Target, the Veg protein from Clostridium: MELNKTIATIKKDIQNHLGEKVTLKANGGRKKILVNDGVIESVHPSIFVVRLENDTQRTVTYSYSDVLTKTVLLYYPV

Starting antibody Fv: VH: QVQLQESGPGLVKPSETLSLTCAVSGYSISSDYFWGWIRQPPGKGLEWIGSIYYNGITKYNPSLKSRVTISVDTSKNQFSLKLSSVTAADTAVYYCAGILIVYLSVDNWGQGTLVTVSS VL: QSVLTQPPSVSAAPGQKVTISCSGSSSNIGRYSVSWYQQLPGTAPKRLIYDNNKRSSGIPDRFSGSKSGTSATLGITGLQTGDEADYYCGTSESGARLVFGGGTKLEIK

Predicted structure:
Amino acid sequence: MELNKTIATIKKDIQNHLGEKVTLKANGGRKKILVNDGVIESVHPSIFVVRLENDTQRTVTYSYSDVLTKTVLLYYPV
Amino acid sequence: QVQLQESGPGLVKPSETLSLTCAVSGYSISSDYFWGWIRQPPGKGLEWIGSIYYNGITKYNPSLKSRVTISVDTSKNQFSLKLSSVTAADTAVYYCAGILIVYLSVDNWGQGTLVTVSS
Amino acid sequence: QSVLTQPPSVSAAPGQKVTISCSGSSSNIGRYSVSWYQQLPGTAPKRLIYDNNKRSSGIPDRFSGSKSGTSATLGITGLQTGDEADYYCGTSESGARLVFGGGTKLEIK
């Protein structure tokens, strides 16, 4: 069975984790991986916002397309 | 500055539907909050019923999920509770609540409204 | 029957201090922030503490919170007769499901 990922499926999964801790791993270019821990603070039609644990004055924003293309990977604590 | 006010009937007959509305003032219903309902039977503790996000996503207490509907109307800056098939066990003070998502904490409570289930 | 366990009551004289415990599990207190709520007789709850140890605006520093492992503690020093209330701990479980302790009645002699 082939796993089908869509923007709608990705958005629903992220929305189900509103208020949850998440680790974001993003390609920073030139083989550099940017790792951020935070809380999924809000979701919007095309984007979601994560408030950073190490600097609560800052947020990072990604689109659901960024997740679909694996520009950013999301890891939830178990 | 954020104020929450419950409204609705204070007396509901067994087997009917409990229906409440929460008016939000001083703040537009937006993406920073879950908007929730919490109840407290007389002399008892607090029980979370469920929450709604501004875009309609709901979270329900599993023990009540089959009987609960929470709705939001952003144009009226209101959200609502319907609890079907009530019994005397549903008699409680009902609070509407602003739940700040970053901490999952209730930072604003309505003043509460007693709903009595009685024939 | 509460997910979080609190003592049913505590008491002390004015000017003294008390602590109120809140015991949970790795799936709630161990993972999520703890808040504390004061409920004065006949009123709605009011948040005292959020994010384990941060005081809400206007809450005096004689109220304090802490968390260790799967337990949390509310401390109140310099007790006043106006502190007589029910105190609830609250936290979350997965899926943004809020859970509360059973409440602790604080009695001032």

The site runs from helical Q15–H17 through loop residue L18 into strand G19–K21. It also includes strand residues V39–V43 and R51, and loop residues T56, P77 and V78. All structures and binding outcomes here are computed predictions, with nothing measured experimentally.

Each chain is numbered sequentially. Antibody residues are marked heavy-chain or light-chain, and their contact partners belong to the target. Each trial modifies the parent, the best design so far.

## Trial 1: heavy-chain 34 and 53

Heavy-chain F34 (CDR-H1) packs against L18. Heavy-chain Y53 (CDR-H2) touches L18 and V43 and hydrogen-bonds to the V43 backbone. Should F34->W with Y53->W be avoided?

Result: Yes, predicted binding drops sharply.

No reliable complex emerges. Two larger rings may crowd L18, though either replacement could be responsible.

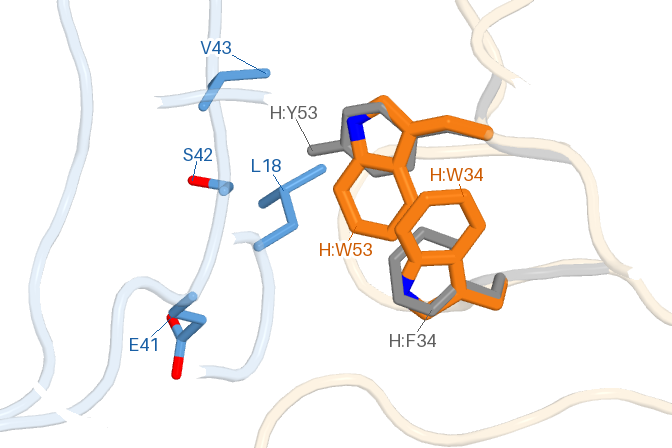
Heavy-chain F34->W and Y53->W overlaid on the parent's pose near L18 and V43, with old side chains gray, new ones orange and target residues blue. Each close-up shows one of several predicted models, with close polar atoms joined by dashes; the description keeps to bonds found in a majority of the models.

## Trial 2: heavy-chain 57, light-chain 96

Heavy-chain I57 (CDR-H2) rests against Q15, while light-chain A96 (CDR-L3) only grazes L18 and E20. Does I57->R with A96->R enhance affinity, reduce it or leave it alone?

Result: It is predicted to reduce affinity greatly.

The antibody's placement becomes uncertain. Long, charged side chains may fit poorly where compact nonpolar ones sat.

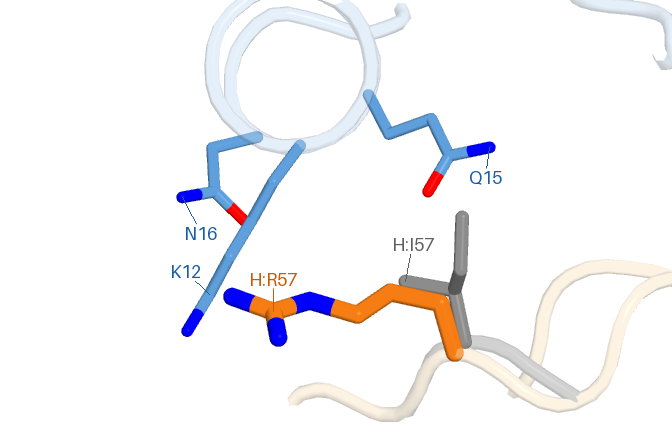
Heavy-chain I57->R overlaid on the parent's pose near Q15 and N16.

## Trial 3: heavy-chain 34 and 53

Heavy-chain F34 and Y53 both lie against L18, with Y53 also reaching V43. How should F34->D with Y53->L rank against the parent?

Result: Far below it in predicted binding.

No dependable pose is found. Removing both rings and putting a charge beside L18 probably spoils a hydrophobic contact.

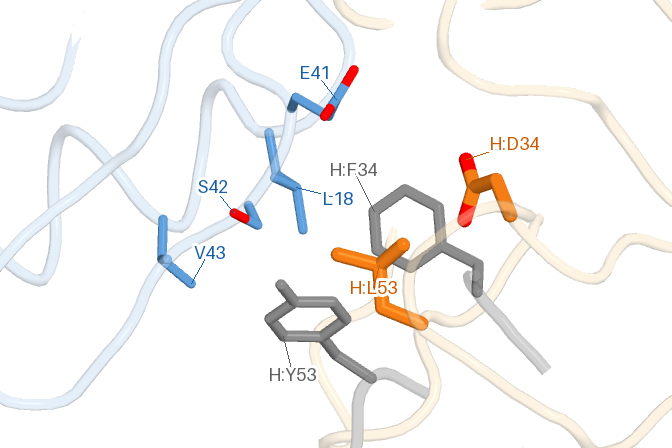
Heavy-chain F34->D and Y53->L near L18 and V43.

## Trial 4: light-chain 53

Light-chain N53 (CDR-L2) has no lasting contact with the target. Does N53->S outperform the parent?

Result: No, predicted binding is on par, and the parent stays.

Serine makes no steady contact either, which likely explains the tie. Elsewhere, light-chain Y32 loses its E20 hydrogen bond but touches K21, light-chain R31 meets P77, and heavy-chain K59 forms a salt bridge with E20.

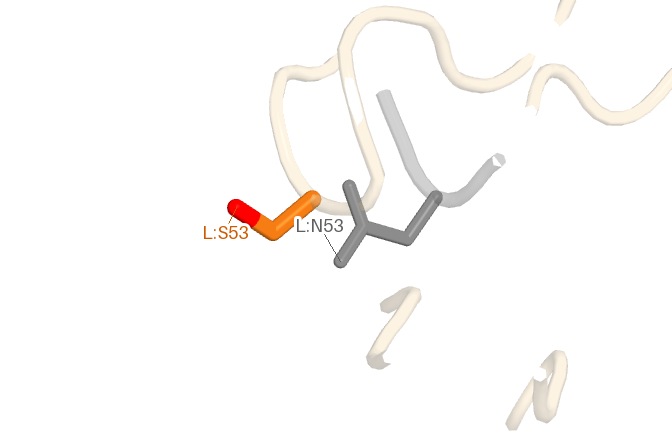
Light-chain N53->S, with no target residue close enough to draw.

## Trial 5: heavy-chain 59, light-chain 32

Heavy-chain K59 (CDR-H2) hydrogen-bonds to the N16 backbone. Light-chain Y32 (CDR-L1) packs against E20 and hydrogen-bonds to it. If we introduce K59->S and Y32->S, should we expect improvement?

Result: No, expect a steep decline in binding.

The model cannot place this variant with confidence. Serine may be too short to reach the target, but the two effects cannot be separated.

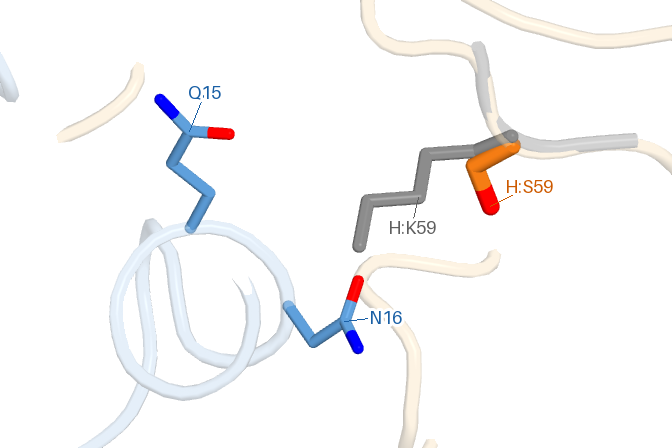
Heavy-chain K59->S overlaid on the parent's pose near Q15 and N16.

## Trial 6: heavy-chain 53, light-chain 96

Heavy-chain Y53 covers L18 and V43, and light-chain A96 brushes L18 and E20. Should Y53->V with A96->W be avoided?

Result: Yes, computed binding falls a long way.

There is no trustworthy pose to inspect. Valine may leave a gap, tryptophan may crowd the interface, or both.

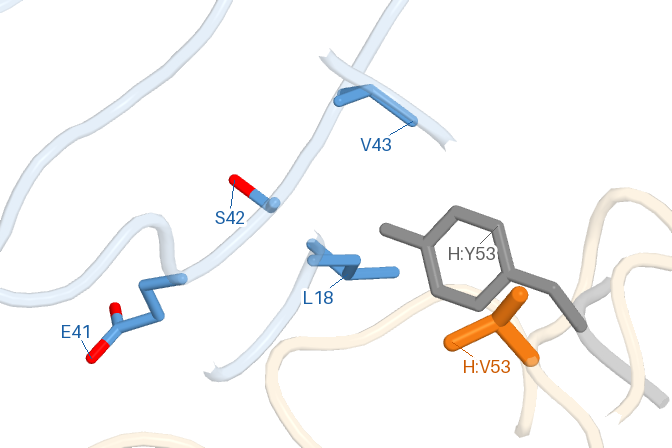
Heavy-chain Y53->V near L18 and V43.

## Trial 7: heavy-chain 34 and 101

Heavy-chain F34 touches L18, and heavy-chain I101 (CDR-H3) sits against L18 and E41. Is F34->Y with I101->L affinity-enhancing, affinity-reducing or neutral?

Result: Strongly affinity-reducing, by prediction.

Both replacements are conservative, yet no convincing complex forms. The packing around L18 may be too exact for an added hydroxyl or a shifted branch.

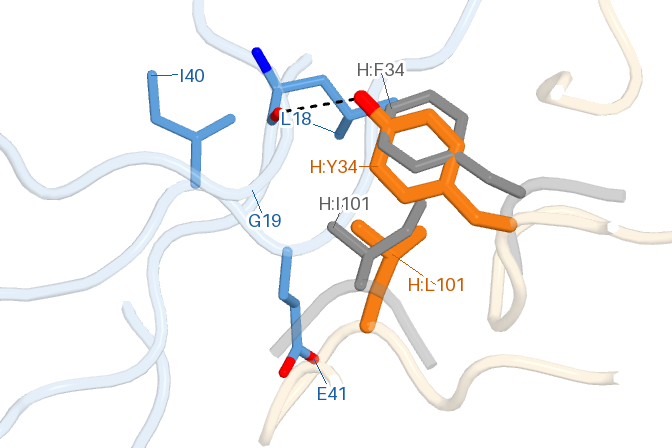
Heavy-chain F34->Y and I101->L near L18, G19 and E41.

## Trial 8: heavy-chain 101

Heavy-chain I101 contacts both nonpolar L18 and acidic E41. Where should I101->R rank against the parent?

Result: Far below it in modelled binding.

This replacement alone leaves the pose unresolved. Arginine could in principle pair with E41, but a compact hydrophobic group beside L18 appears to matter more.

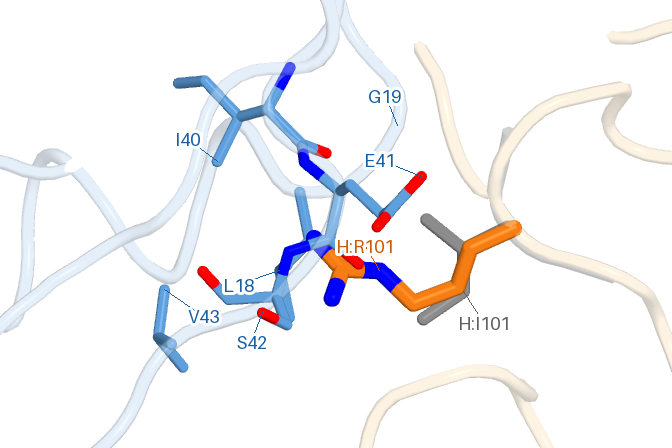
Heavy-chain I101->R overlaid on the parent's pose near L18 and E41.

## Trial 9: heavy-chain 107, light-chain 32

Heavy-chain D107 (CDR-H3) makes no steady target contact, while light-chain Y32 touches and hydrogen-bonds to E20. Does D107->E with Y32->R outperform the parent?

Result: Yes, predicted binding improves, and this becomes the parent.

Neither new residue holds a steady contact, so the contacts do not explain the gain. A positive charge near E20 might help, but neither replacement is tested alone.

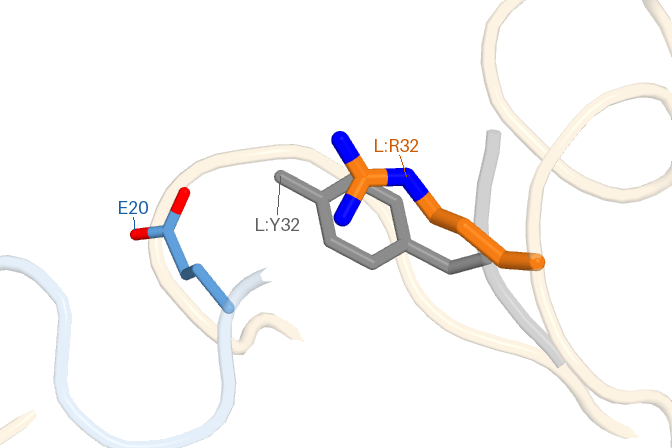
Light-chain Y32->R near E20.

## Trial 10: heavy-chain 53 and 54

In the current parent, heavy-chain Y53 packs against L18 and V43, and both it and heavy-chain Y54 hydrogen-bond to the V43 backbone. Should we expect Y53->F with Y54->G to improve binding?

Result: No, expect a decline.

F53 keeps the packing, but both hydrogen bonds disappear and heavy-chain I101 loses touch with L18. The ring seems enough to preserve a pose, while the lost bonds or glycine's flexibility may account for the cost.

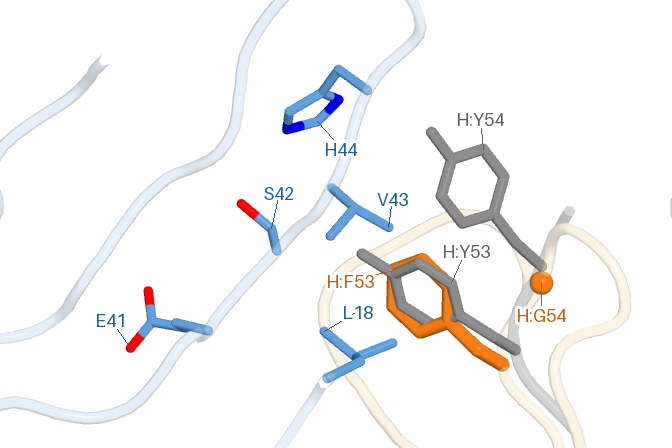
Heavy-chain Y53->F and Y54->G near L18, V43 and H44.

## Trial 11: heavy-chain 103 and 104

In CDR-H3, heavy-chain Y103 skims T56 and heavy-chain L104 lies against G19. Should Y103->F with L104->P be avoided?

Result: No, the pair boosts predicted binding and is carried forward.

F103 settles against T56, while P104 has no steady contact. Heavy-chain F34 now reaches G19, and light-chain R32 hydrogen-bonds to the G19 backbone. Heavy-chain V102 gains contact with E41 as I101 loses it. Proline may stiffen the loop in a shape that lets its neighbors approach.

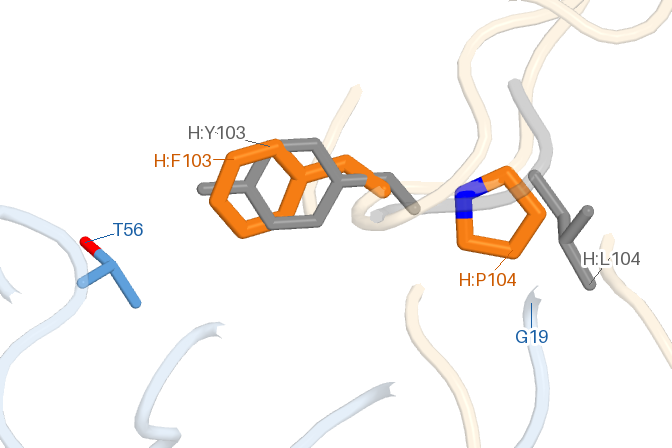
Heavy-chain Y103->F and L104->P near G19 and T56.

## Trial 12: heavy-chain 59, light-chain 94

Heavy-chain K59 hydrogen-bonds to the N16 backbone, and light-chain S94 (CDR-L3) has only glancing contact with E20. Does K59->R with S94->K enhance affinity, reduce it or leave it alone?

Result: It reduces predicted affinity.

R59 bonds to the Q15 backbone instead, and K94 still only grazes E20. Light-chain R32 gives up G19 and K21 for a salt bridge with E20, while heavy-chain F34 leaves G19 and I101 regains E41. The new salt bridge apparently does not repay the lost contacts.

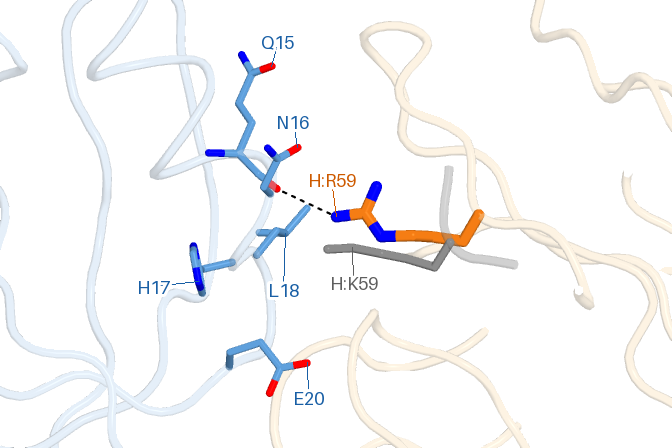
Heavy-chain K59->R near Q15, N16 and E20.

## Trial 13: heavy-chain 57

Heavy-chain I57 packs against Q15 on the helix. How should I57->R, this time alone, rank against the parent?

Result: Far below it in predicted binding.

R57 keeps Q15 and hydrogen-bonds to N16. Heavy-chain Y54 gains a V43 backbone bond, heavy-chain I101 touches E41, and light-chain R32 pairs with E20. However, heavy-chain K59 loses its N16 bond, and both heavy-chain F34 and light-chain R32 leave G19. Arginine may displace better-placed contacts, which could also contribute to trial 2.

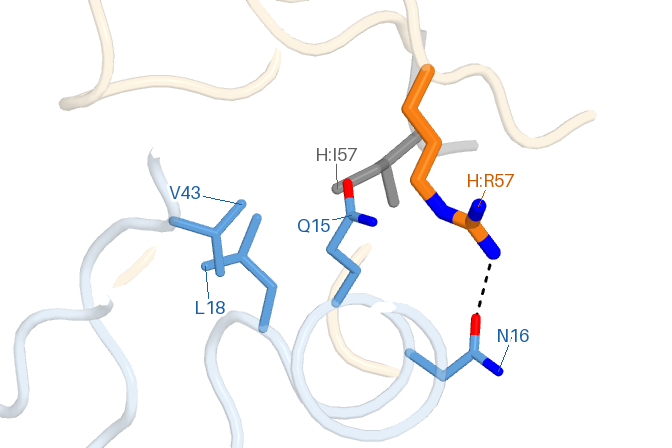
Heavy-chain I57->R near Q15, N16 and L18.

## Trial 14: light-chain 95

Light-chain G95 (CDR-L3) hydrogen-bonds to E20 through its backbone. Does G95->E outperform the parent?

Result: No, its computed binding is much weaker.

The backbone bond survives, but light-chain R32 loses its bond to G19. Glutamate probably repels E20, and the loop may also need glycine's small size or flexibility.

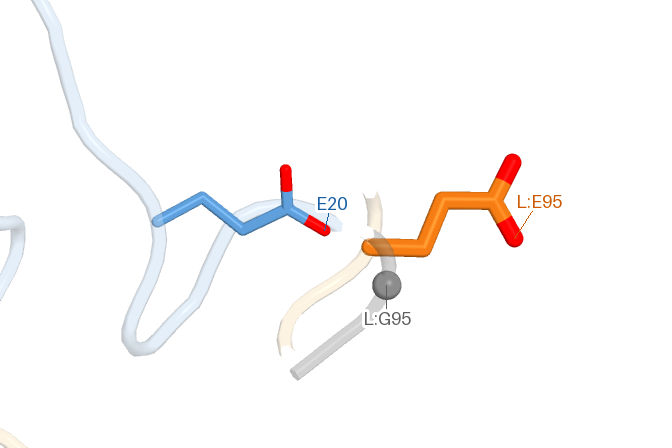
Light-chain G95->E near E20.

## Trial 15: heavy-chain 103

Heavy-chain F103 rests on T56. If we restore tyrosine with F103->Y, should we expect improvement?

Result: No, expect no meaningful change in binding; F103 stays.

Tyrosine keeps the packing and adds a hydrogen bond to T56, which may merely replace one to water. Since either ring serves, L104->P probably supplies the gain in trial 11.

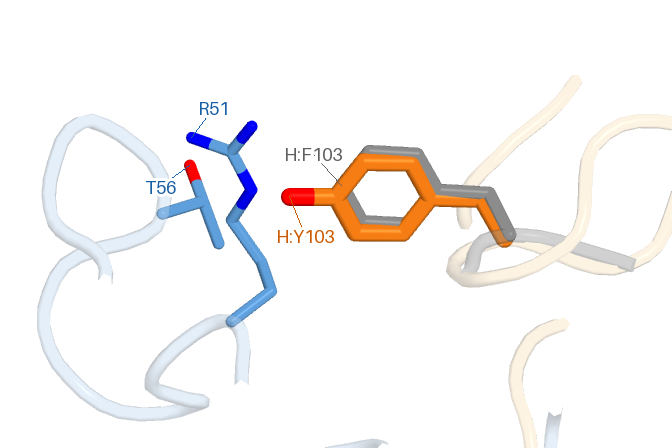
Heavy-chain F103->Y near R51 and T56.

## Trial 16: heavy-chain 32

Heavy-chain D32 (CDR-H1) touches S42, next to E41. Should D32->N be avoided?

Result: No, it boosts predicted binding and is kept.

N32 retains S42 and hydrogen-bonds to the E41 backbone, while heavy-chain I101 regains contact with E41. The amide likely helps by removing a negative charge near E41 and supplying a hydrogen-bond donor of similar size.

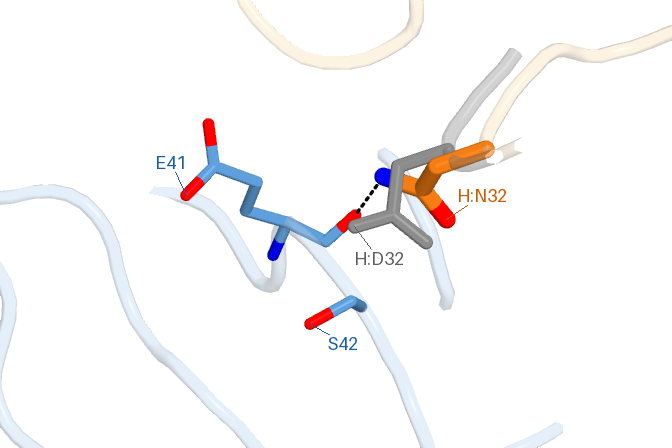
Heavy-chain D32->N near E41 and S42.

## What the target favors

The best design comes from trial 16 and carries heavy-chain D32->N, Y103->F, L104->P and D107->E, plus light-chain Y32->R. Its predicted binding is far better than the starting antibody's, with moderate confidence in the modelled interface.

Final sequence: VH: QVQLQESGPGLVKPSETLSLTCAVSGYSISSNYFWGWIRQPPGKGLEWIGSIYYNGITKYNPSLKSRVTISVDTSKNQFSLKLSSVTAADTAVYYCAGILIVFPSVENWGQGTLVTVSS VL: QSVLTQPPSVSAAPGQKVTISCSGSSSNIGRRSVSWYQQLPGTAPKRLIYDNNKRSSGIPDRFSGSKSGTSATLGITGLQTGDEADYYCGTSESGARLVFGGGTKLEIK

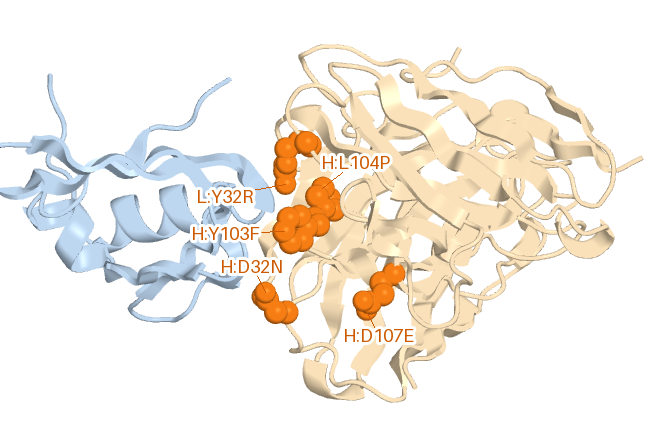
The final complex, with the target pale blue, the antibody pale orange and side chains that differ from the start as orange spheres.

The predictions favor close hydrophobic packing around L18 by heavy-chain F34, Y53 and I101. Every variant altering these fares worse, although only I101 is changed alone. Around that core, they favor heavy-chain I57 against Q15, V102 against V39, E41 and R51, phenylalanine or tyrosine at 103 against T56, and proline at 104.

Polar contacts largely address the target's backbone. Heavy-chain N32 bonds to E41, heavy-chain K59 to N16 and L18, and light-chain R32 to G19. K59 also forms a salt bridge with E20, and R32 packs against K21.

The predictions argue against acidic residues at heavy-chain 32 and light-chain 95, near the target's glutamates, and against arginine at heavy-chain 57 or 101. They favor hydrogen-bond donors and positive charges only where these leave the surrounding fit intact.